Scientist: What is the target?

Colleague: The copper chaperone PCu(A)C from Sphingomonadales, possibly just one domain of it. The site is a set of strands rich in methionine and histidine, bordered by loops carrying charged residues.

Scientist: The target sequence is MRHFVLMPMLLAVAGCQQAVPKAASVDSAWVRLPAVAGRPGAAYFTIHGGAVEDRLMEVGSPQAIRTEMHDMSMDGGVMKMAAIEGGLAVPAKGEVAFTSGGKHVMLFDISPQALPGGKMTLTFTMASGQKLETEAAVVAAGDEEPKAL

Our starting design, a 93-residue helical minibinder, is DEEEEEDRRFFEKVIRQFMDEYEKRNGYDLSFEDFDPEDLKKLKALAPKWKKAYAQFQEAGGNKKLEAKVADLFDEIWIDMDELFEDVKRRQQ

A model of the two together, with the target as the first chain:
């Protein structure tokens, strides 16, 4: 009878599961379609850091041919616009927001089947090798972030 | 006059920033000597668009709907600049 009570060694094995670092995640994703055929759309989202700092290397979609990460910011009252080269740092336990008027992803040659009110898949490649995927709500050109993400 | 001088400084600054970004990203130094008259016309036409978009951004004051419209304008200008510089580079190859 006491030897079955000593089977708490199974609980010690369960304790090893706590060694895995918490992974990064993405939410609040949406895509605004271009106003002019042949121009890019824009993707927005929030990426959340896990237990360890990482770097967002690429954002893609199976429904777009090419993508580019861009940053638009104000510095000393001067607007700056540049492509993000070499990936974007994602702090441990922090977050980075891609929002209208800030960081965003240009989506080139979006599938004509991506319609306002529909969905698109966004994919995220991290420097750690982690891959993330999320659904993005699609909105028409000129529309703001959808409230129900 | 003062407005013309301000527009010239803004134009030069904006164009230089776009050229610097393109040159860094592509490892290719642009030269104005390689710009034909049509290229220069397109370049000059983009500066007032950027100035207008910048003024609208300042007026948006954090309003998300207005910021979304302004963000689209900046993306359009950036693409037009990039395409123009790529055309200049391509003609030199």

Colleague: All structures and binding effects here are model predictions, so experiments might show otherwise. We compare each mutant with the reference, meaning the best design so far.

Scientist: What does serine in place of the binder's Asp34 do?

Colleague: It is predicted to leave binding about the same, so the reference stands. Neither side chain holds a steady contact with the target from this loop position.

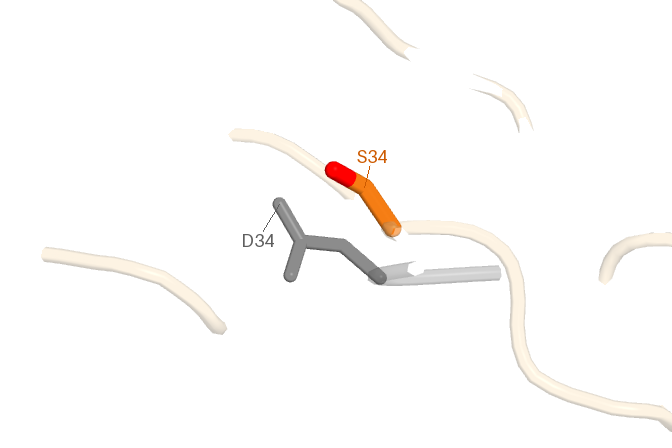
Serine in place of Asp34, with the old side chain gray and the new one orange; target residues, blue in these close-ups, are too distant to appear. Here and below, any dashes link polar atoms that lie close in one sampled model; the text counts only contacts that most of the models share.

Scientist: And tyrosine in place of Arg25?

Colleague: That is expected to reduce affinity, and we drop it. Arg25, on helix 1, rests against the target's Glu85, while the mutant has no reliable placement. Losing a positive charge beside that acid may be the cause.

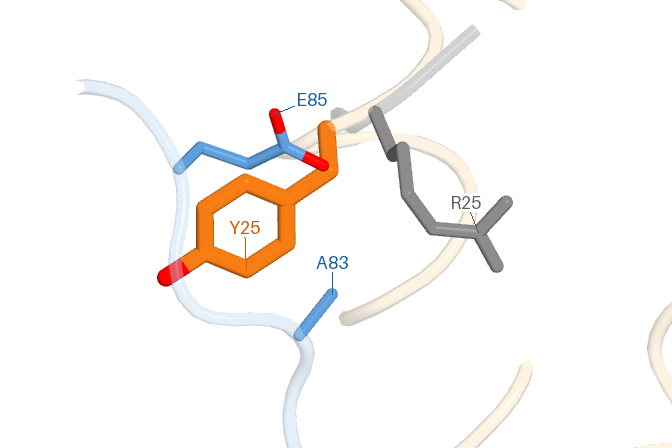
Tyrosine in place of Arg25, near the target's Ala83 and Glu85.

Scientist: How about tyrosine in place of Glu21, with aspartate in place of Glu76?

Colleague: The pair is predicted to diminish binding and isn't kept. Glu21 lies against the target's Ala82 and hydrogen-bonds to the Ala83 backbone, while Glu76, on helix 3, bonds through its own backbone to the target's Arg39. The mutant's pose is uncertain, and either change could be responsible.

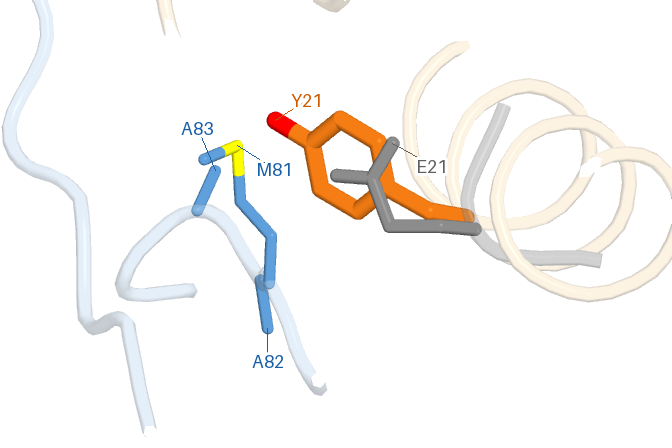
Tyrosine in place of Glu21, beside the target's Met81, Ala82 and Ala83.

Scientist: What about methionine in place of Trp78 and phenylalanine in place of Ile79?

Colleague: Together they are expected to reduce affinity, so both original residues stay. Trp78 covers the target's His70, Met81 and Met106, and Ile79 meets its Pro40 and Met106. No convincing pose emerges. Perhaps methionine cannot replace the broad ring, or phenylalanine crowds its spot.

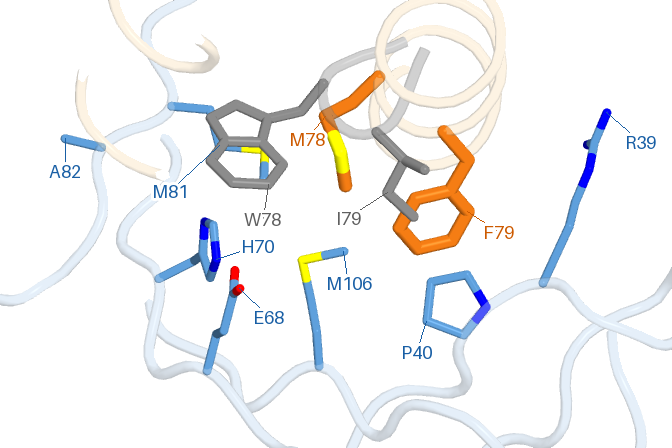
Methionine in place of Trp78 and phenylalanine in place of Ile79, near the target's Pro40, His70, Met81 and Met106.

Scientist: Suppose we put glycine in place of Glu21, valine in place of Ala68, glutamate in place of Asp75 and valine in place of Glu83?

Colleague: This mutant is predicted to diminish binding and is set aside, its pose unresolved. Ala68 and Glu83 only graze the target in the reference. Glycine removes Glu21's hydrogen-bonding side chain, and the longer glutamate might disturb the bond from the binder's Asp75 to the target's His104. We can't separate these effects.

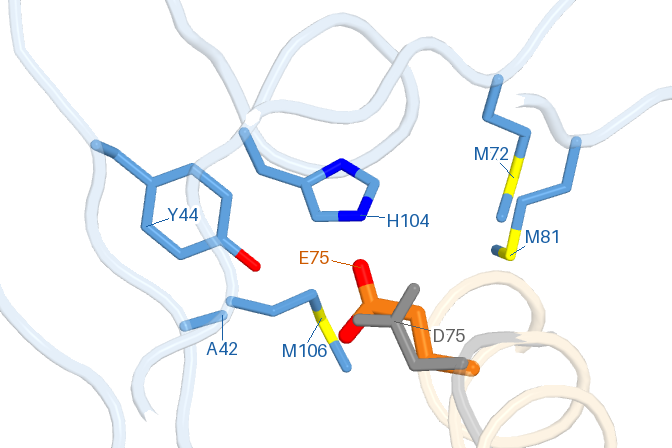
Glutamate in place of the binder's Asp75, near the target's Tyr44, His104 and Met106.

Scientist: And methionine in place of Ala71?

Colleague: It is expected to enhance affinity greatly, and becomes the reference. Alanine, on helix 3, hardly reaches the target, whereas methionine settles against its Met72 and Ser100. The flexible, nonpolar chain probably fills unused space. The binder's Trp50 and Trp78 also gain hydrogen bonds to the backbone of the target's Met79 and Met81, respectively, though Tyr54 and Phe57 on helix 2 give up some packing.

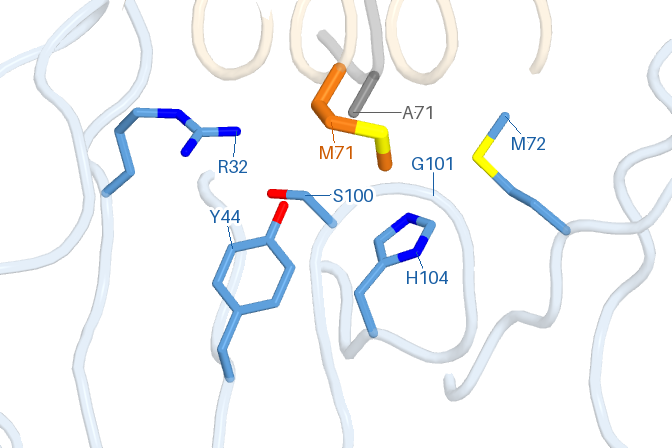
Methionine in place of Ala71, near the target's Arg32, Met72, Ser100 and His104.

Scientist: What does asparagine in place of Glu76 do?

Colleague: That change is predicted to boost binding, and we carry it forward. In the current reference, glutamate only brushes the target's Arg39, while asparagine packs against it. The closer fit seems to matter more than the lost charge, perhaps because the binder's Asp80 already offers that arginine an acidic partner.

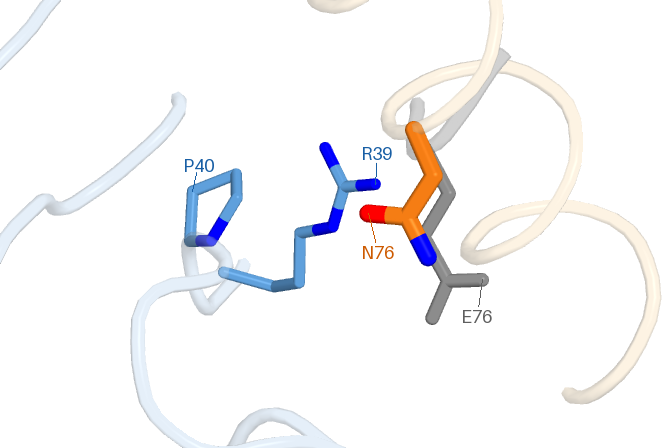
Asparagine in place of Glu76, beside the target's Arg39 and Pro40.

Scientist: How do isoleucine in place of Val14 and isoleucine in place of Lys64 fare?

Colleague: They are expected to enhance affinity, and both join the reference. Position 14 still only skims the target's Val78, but Ile64 extends lysine's contact with the target's Glu144 to Glu145. The binder's Lys65 and Lys69 gain packing on that same loop, although Lys65 loses its salt bridge to the target's Asp143. Better seating there may explain the result, but neither change is isolated.

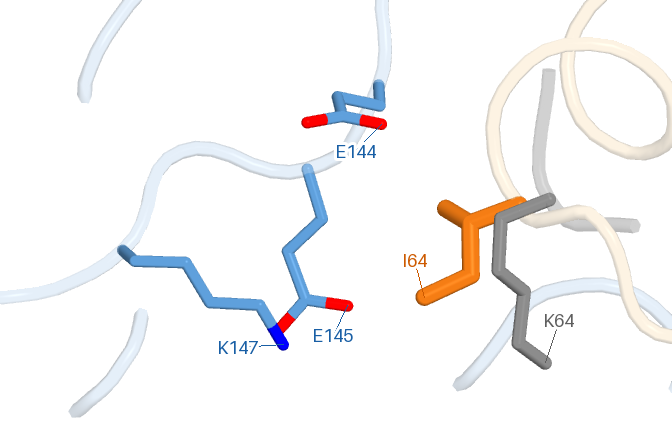
Isoleucine in place of Lys64, near the target's Glu144, Glu145 and Lys147.

Scientist: And glutamate in place of Asp82?

Colleague: Predicted binding diminishes, so aspartate stays. Neither residue steadily touches the target. Elsewhere, the binder's Trp78 loses its hydrogen bond and Lys69 its packing, while Ala68 gains a backbone bond to the target's Arg32. Any effect looks indirect, and the contacts don't reveal its cause.

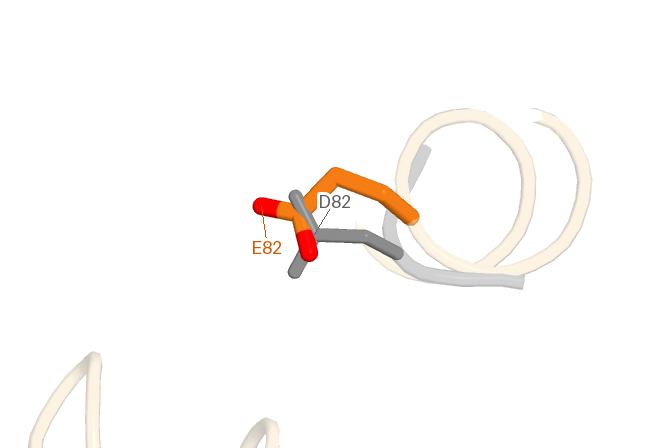
Glutamate in place of Asp82, with no target residue close enough to show.

Scientist: What about tyrosine in place of Phe10, methionine in place of Ile14, asparagine in place of Gln17 and lysine in place of Ile64?

Colleague: The combination is predicted to boost binding and becomes the reference. Tyr10 keeps phenylalanine's contact with the target's Val78, and Met14 now packs there too. Asn17 lies against the target's Lys80, giving up glutamine's contact with Val78 and its hydrogen bond to the backbone of the target's Asp75. The binder's Lys13 now forms a salt bridge with that aspartate, and the restored Lys64 keeps only the Glu144 contact. Helix 1 may fit better, but the credit belongs to the set.

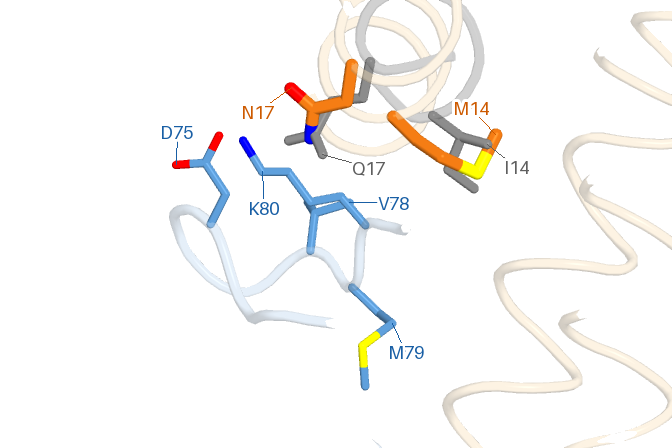
Asparagine in place of Gln17 and methionine in place of Ile14, near the target's Asp75, Val78 and Lys80.

Scientist: And asparagine in place of the binder's Asp75?

Colleague: Expected affinity is essentially unchanged, so we keep aspartate. Asparagine preserves the hydrogen bond to the target's His104 and the packing on Met106, suggesting that the charge is dispensable here.

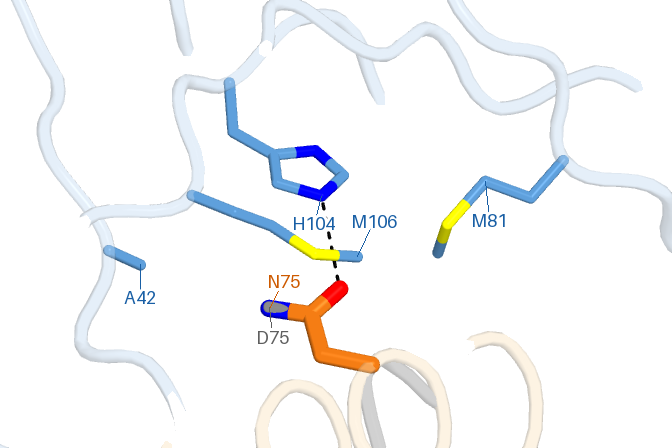
Asparagine in place of the binder's Asp75, near the target's His104 and Met106.

Scientist: What happens with serine in place of Tyr54, glutamine in place of Phe57, tyrosine in place of Met71 and leucine in place of Trp78?

Colleague: They are expected to reduce affinity sharply, and none is kept. In the reference, these residues cover the target's Met72, Met74, Met79 and Met81. The mutant has no dependable pose. Stripping away the aromatic rings probably removes much of that nonpolar cover, and a rigid tyrosine may not fit where methionine does.

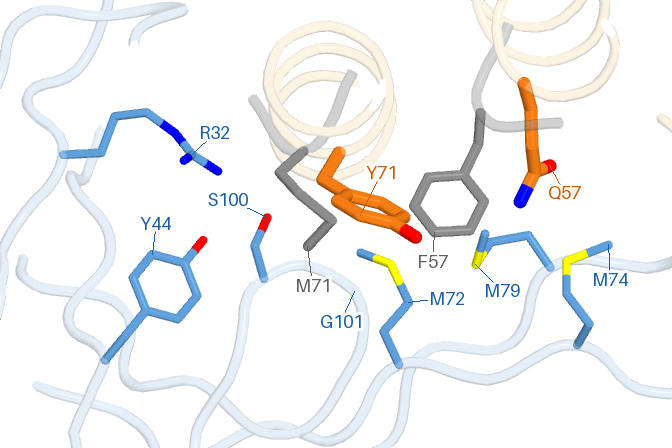
Tyrosine in place of Met71 and glutamine in place of Phe57, near the target's Met72, Met74, Met79 and Ser100.

Scientist: How about tyrosine in place of Met14, with glutamine in place of Asp80?

Colleague: This pair is predicted to diminish binding greatly, so the reference holds. Met14's packing on the target's Val78 and Asp80's salt bridge to its Arg39 both vanish, and neither replacement finds a steady partner. The binder's Lys13 also loses its salt bridge. Either change, or both, could be to blame.

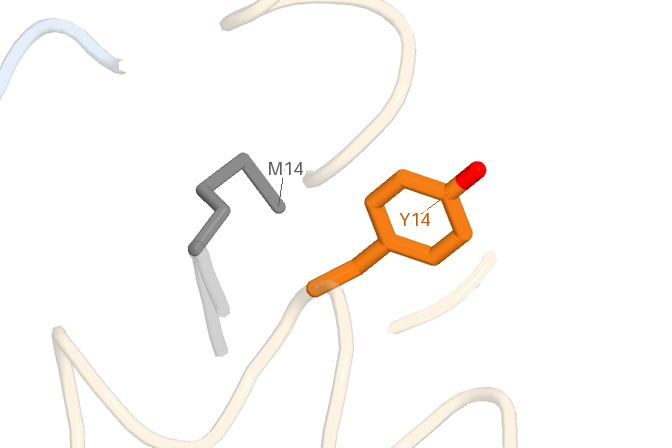
Tyrosine in place of Met14, with the earlier binder overlaid on the mutant's pose and no target residue close enough to show.

Scientist: And isoleucine in place of Tyr10, aspartate in place of Glu21, alanine in place of Arg25 and valine in place of Ala68?

Colleague: Expected affinity is greatly reduced, and we discard them. Ile10 still meets the target's Val78, and Val68 adds contacts with its Trp30 and Ser100. But the shorter Asp21 loses the bond to the target's Ala83, and Ala25 scarcely reaches its Glu85. The binder's Met14 packing and Trp50 hydrogen bond also disappear. A loosened helix 1 may outweigh the gains.

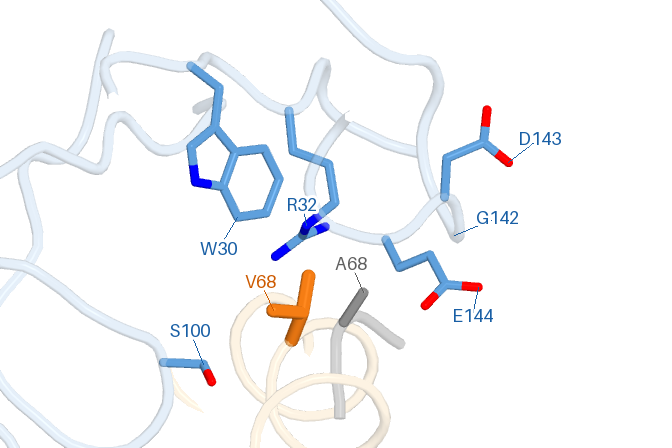
Valine in place of Ala68, near the target's Trp30, Arg32 and Ser100.

Scientist: What about tyrosine in place of Pro48?

Colleague: Binding is predicted to stay about level, and the reference is unchanged. Neither residue engages the target steadily from this spot on helix 2. A new hydrogen bond from the binder's Glu67 to the target's Ser100 brings no evident benefit.

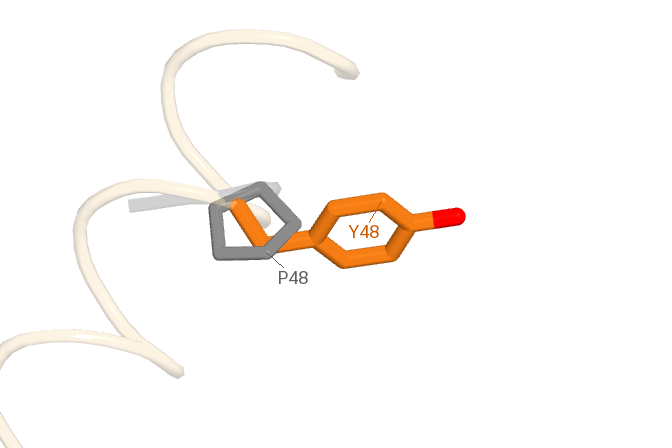
Tyrosine in place of Pro48, with no target residue close enough to show.

Scientist: Which design comes out best overall?

Colleague: The one that differs from the start by Tyr10, Met14, Asn17, Met71 and Asn76. It is expected to enhance affinity greatly, and its interface is predicted with confidence. Its sequence is DEEEEEDRRYFEKMIRNFMDEYEKRNGYDLSFEDFDPEDLKKLKALAPKWKKAYAQFQEAGGNKKLEAKVMDLFDNIWIDMDELFEDVKRRQQ

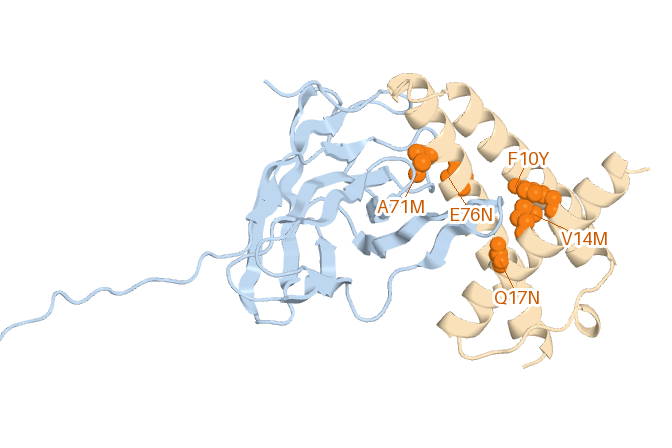
The whole final complex, with the target pale blue, the binder pale orange and side chains that differ from the start as orange spheres.

Scientist: So what does this target want from a binder?

Colleague: The predictions favor nonpolar cover for its methionines, from the binder's aromatic Trp50, Tyr54, Phe57, Phe74 and Trp78, alongside Ile79. Methionine at 71 has the strongest support of any single change, and Tyr10 and Met14 extend the cover to the target's Val78.

Around that core, they favor aspartate or asparagine at binder position 75 for the target's His104, and Asn76 with an acidic Asp80 for its Arg39. The binder's Asp72 pairs with the target's Arg32, and its Lys13, Arg25 and Lys65 meet target acids, while Glu21 reaches the target's backbone.

They argue against replacing Arg25 with tyrosine or lengthening Asp82. Shrinking the aromatic core, shortening Glu21 or neutralizing Asp80 also looks risky, though those changes appear only in combinations.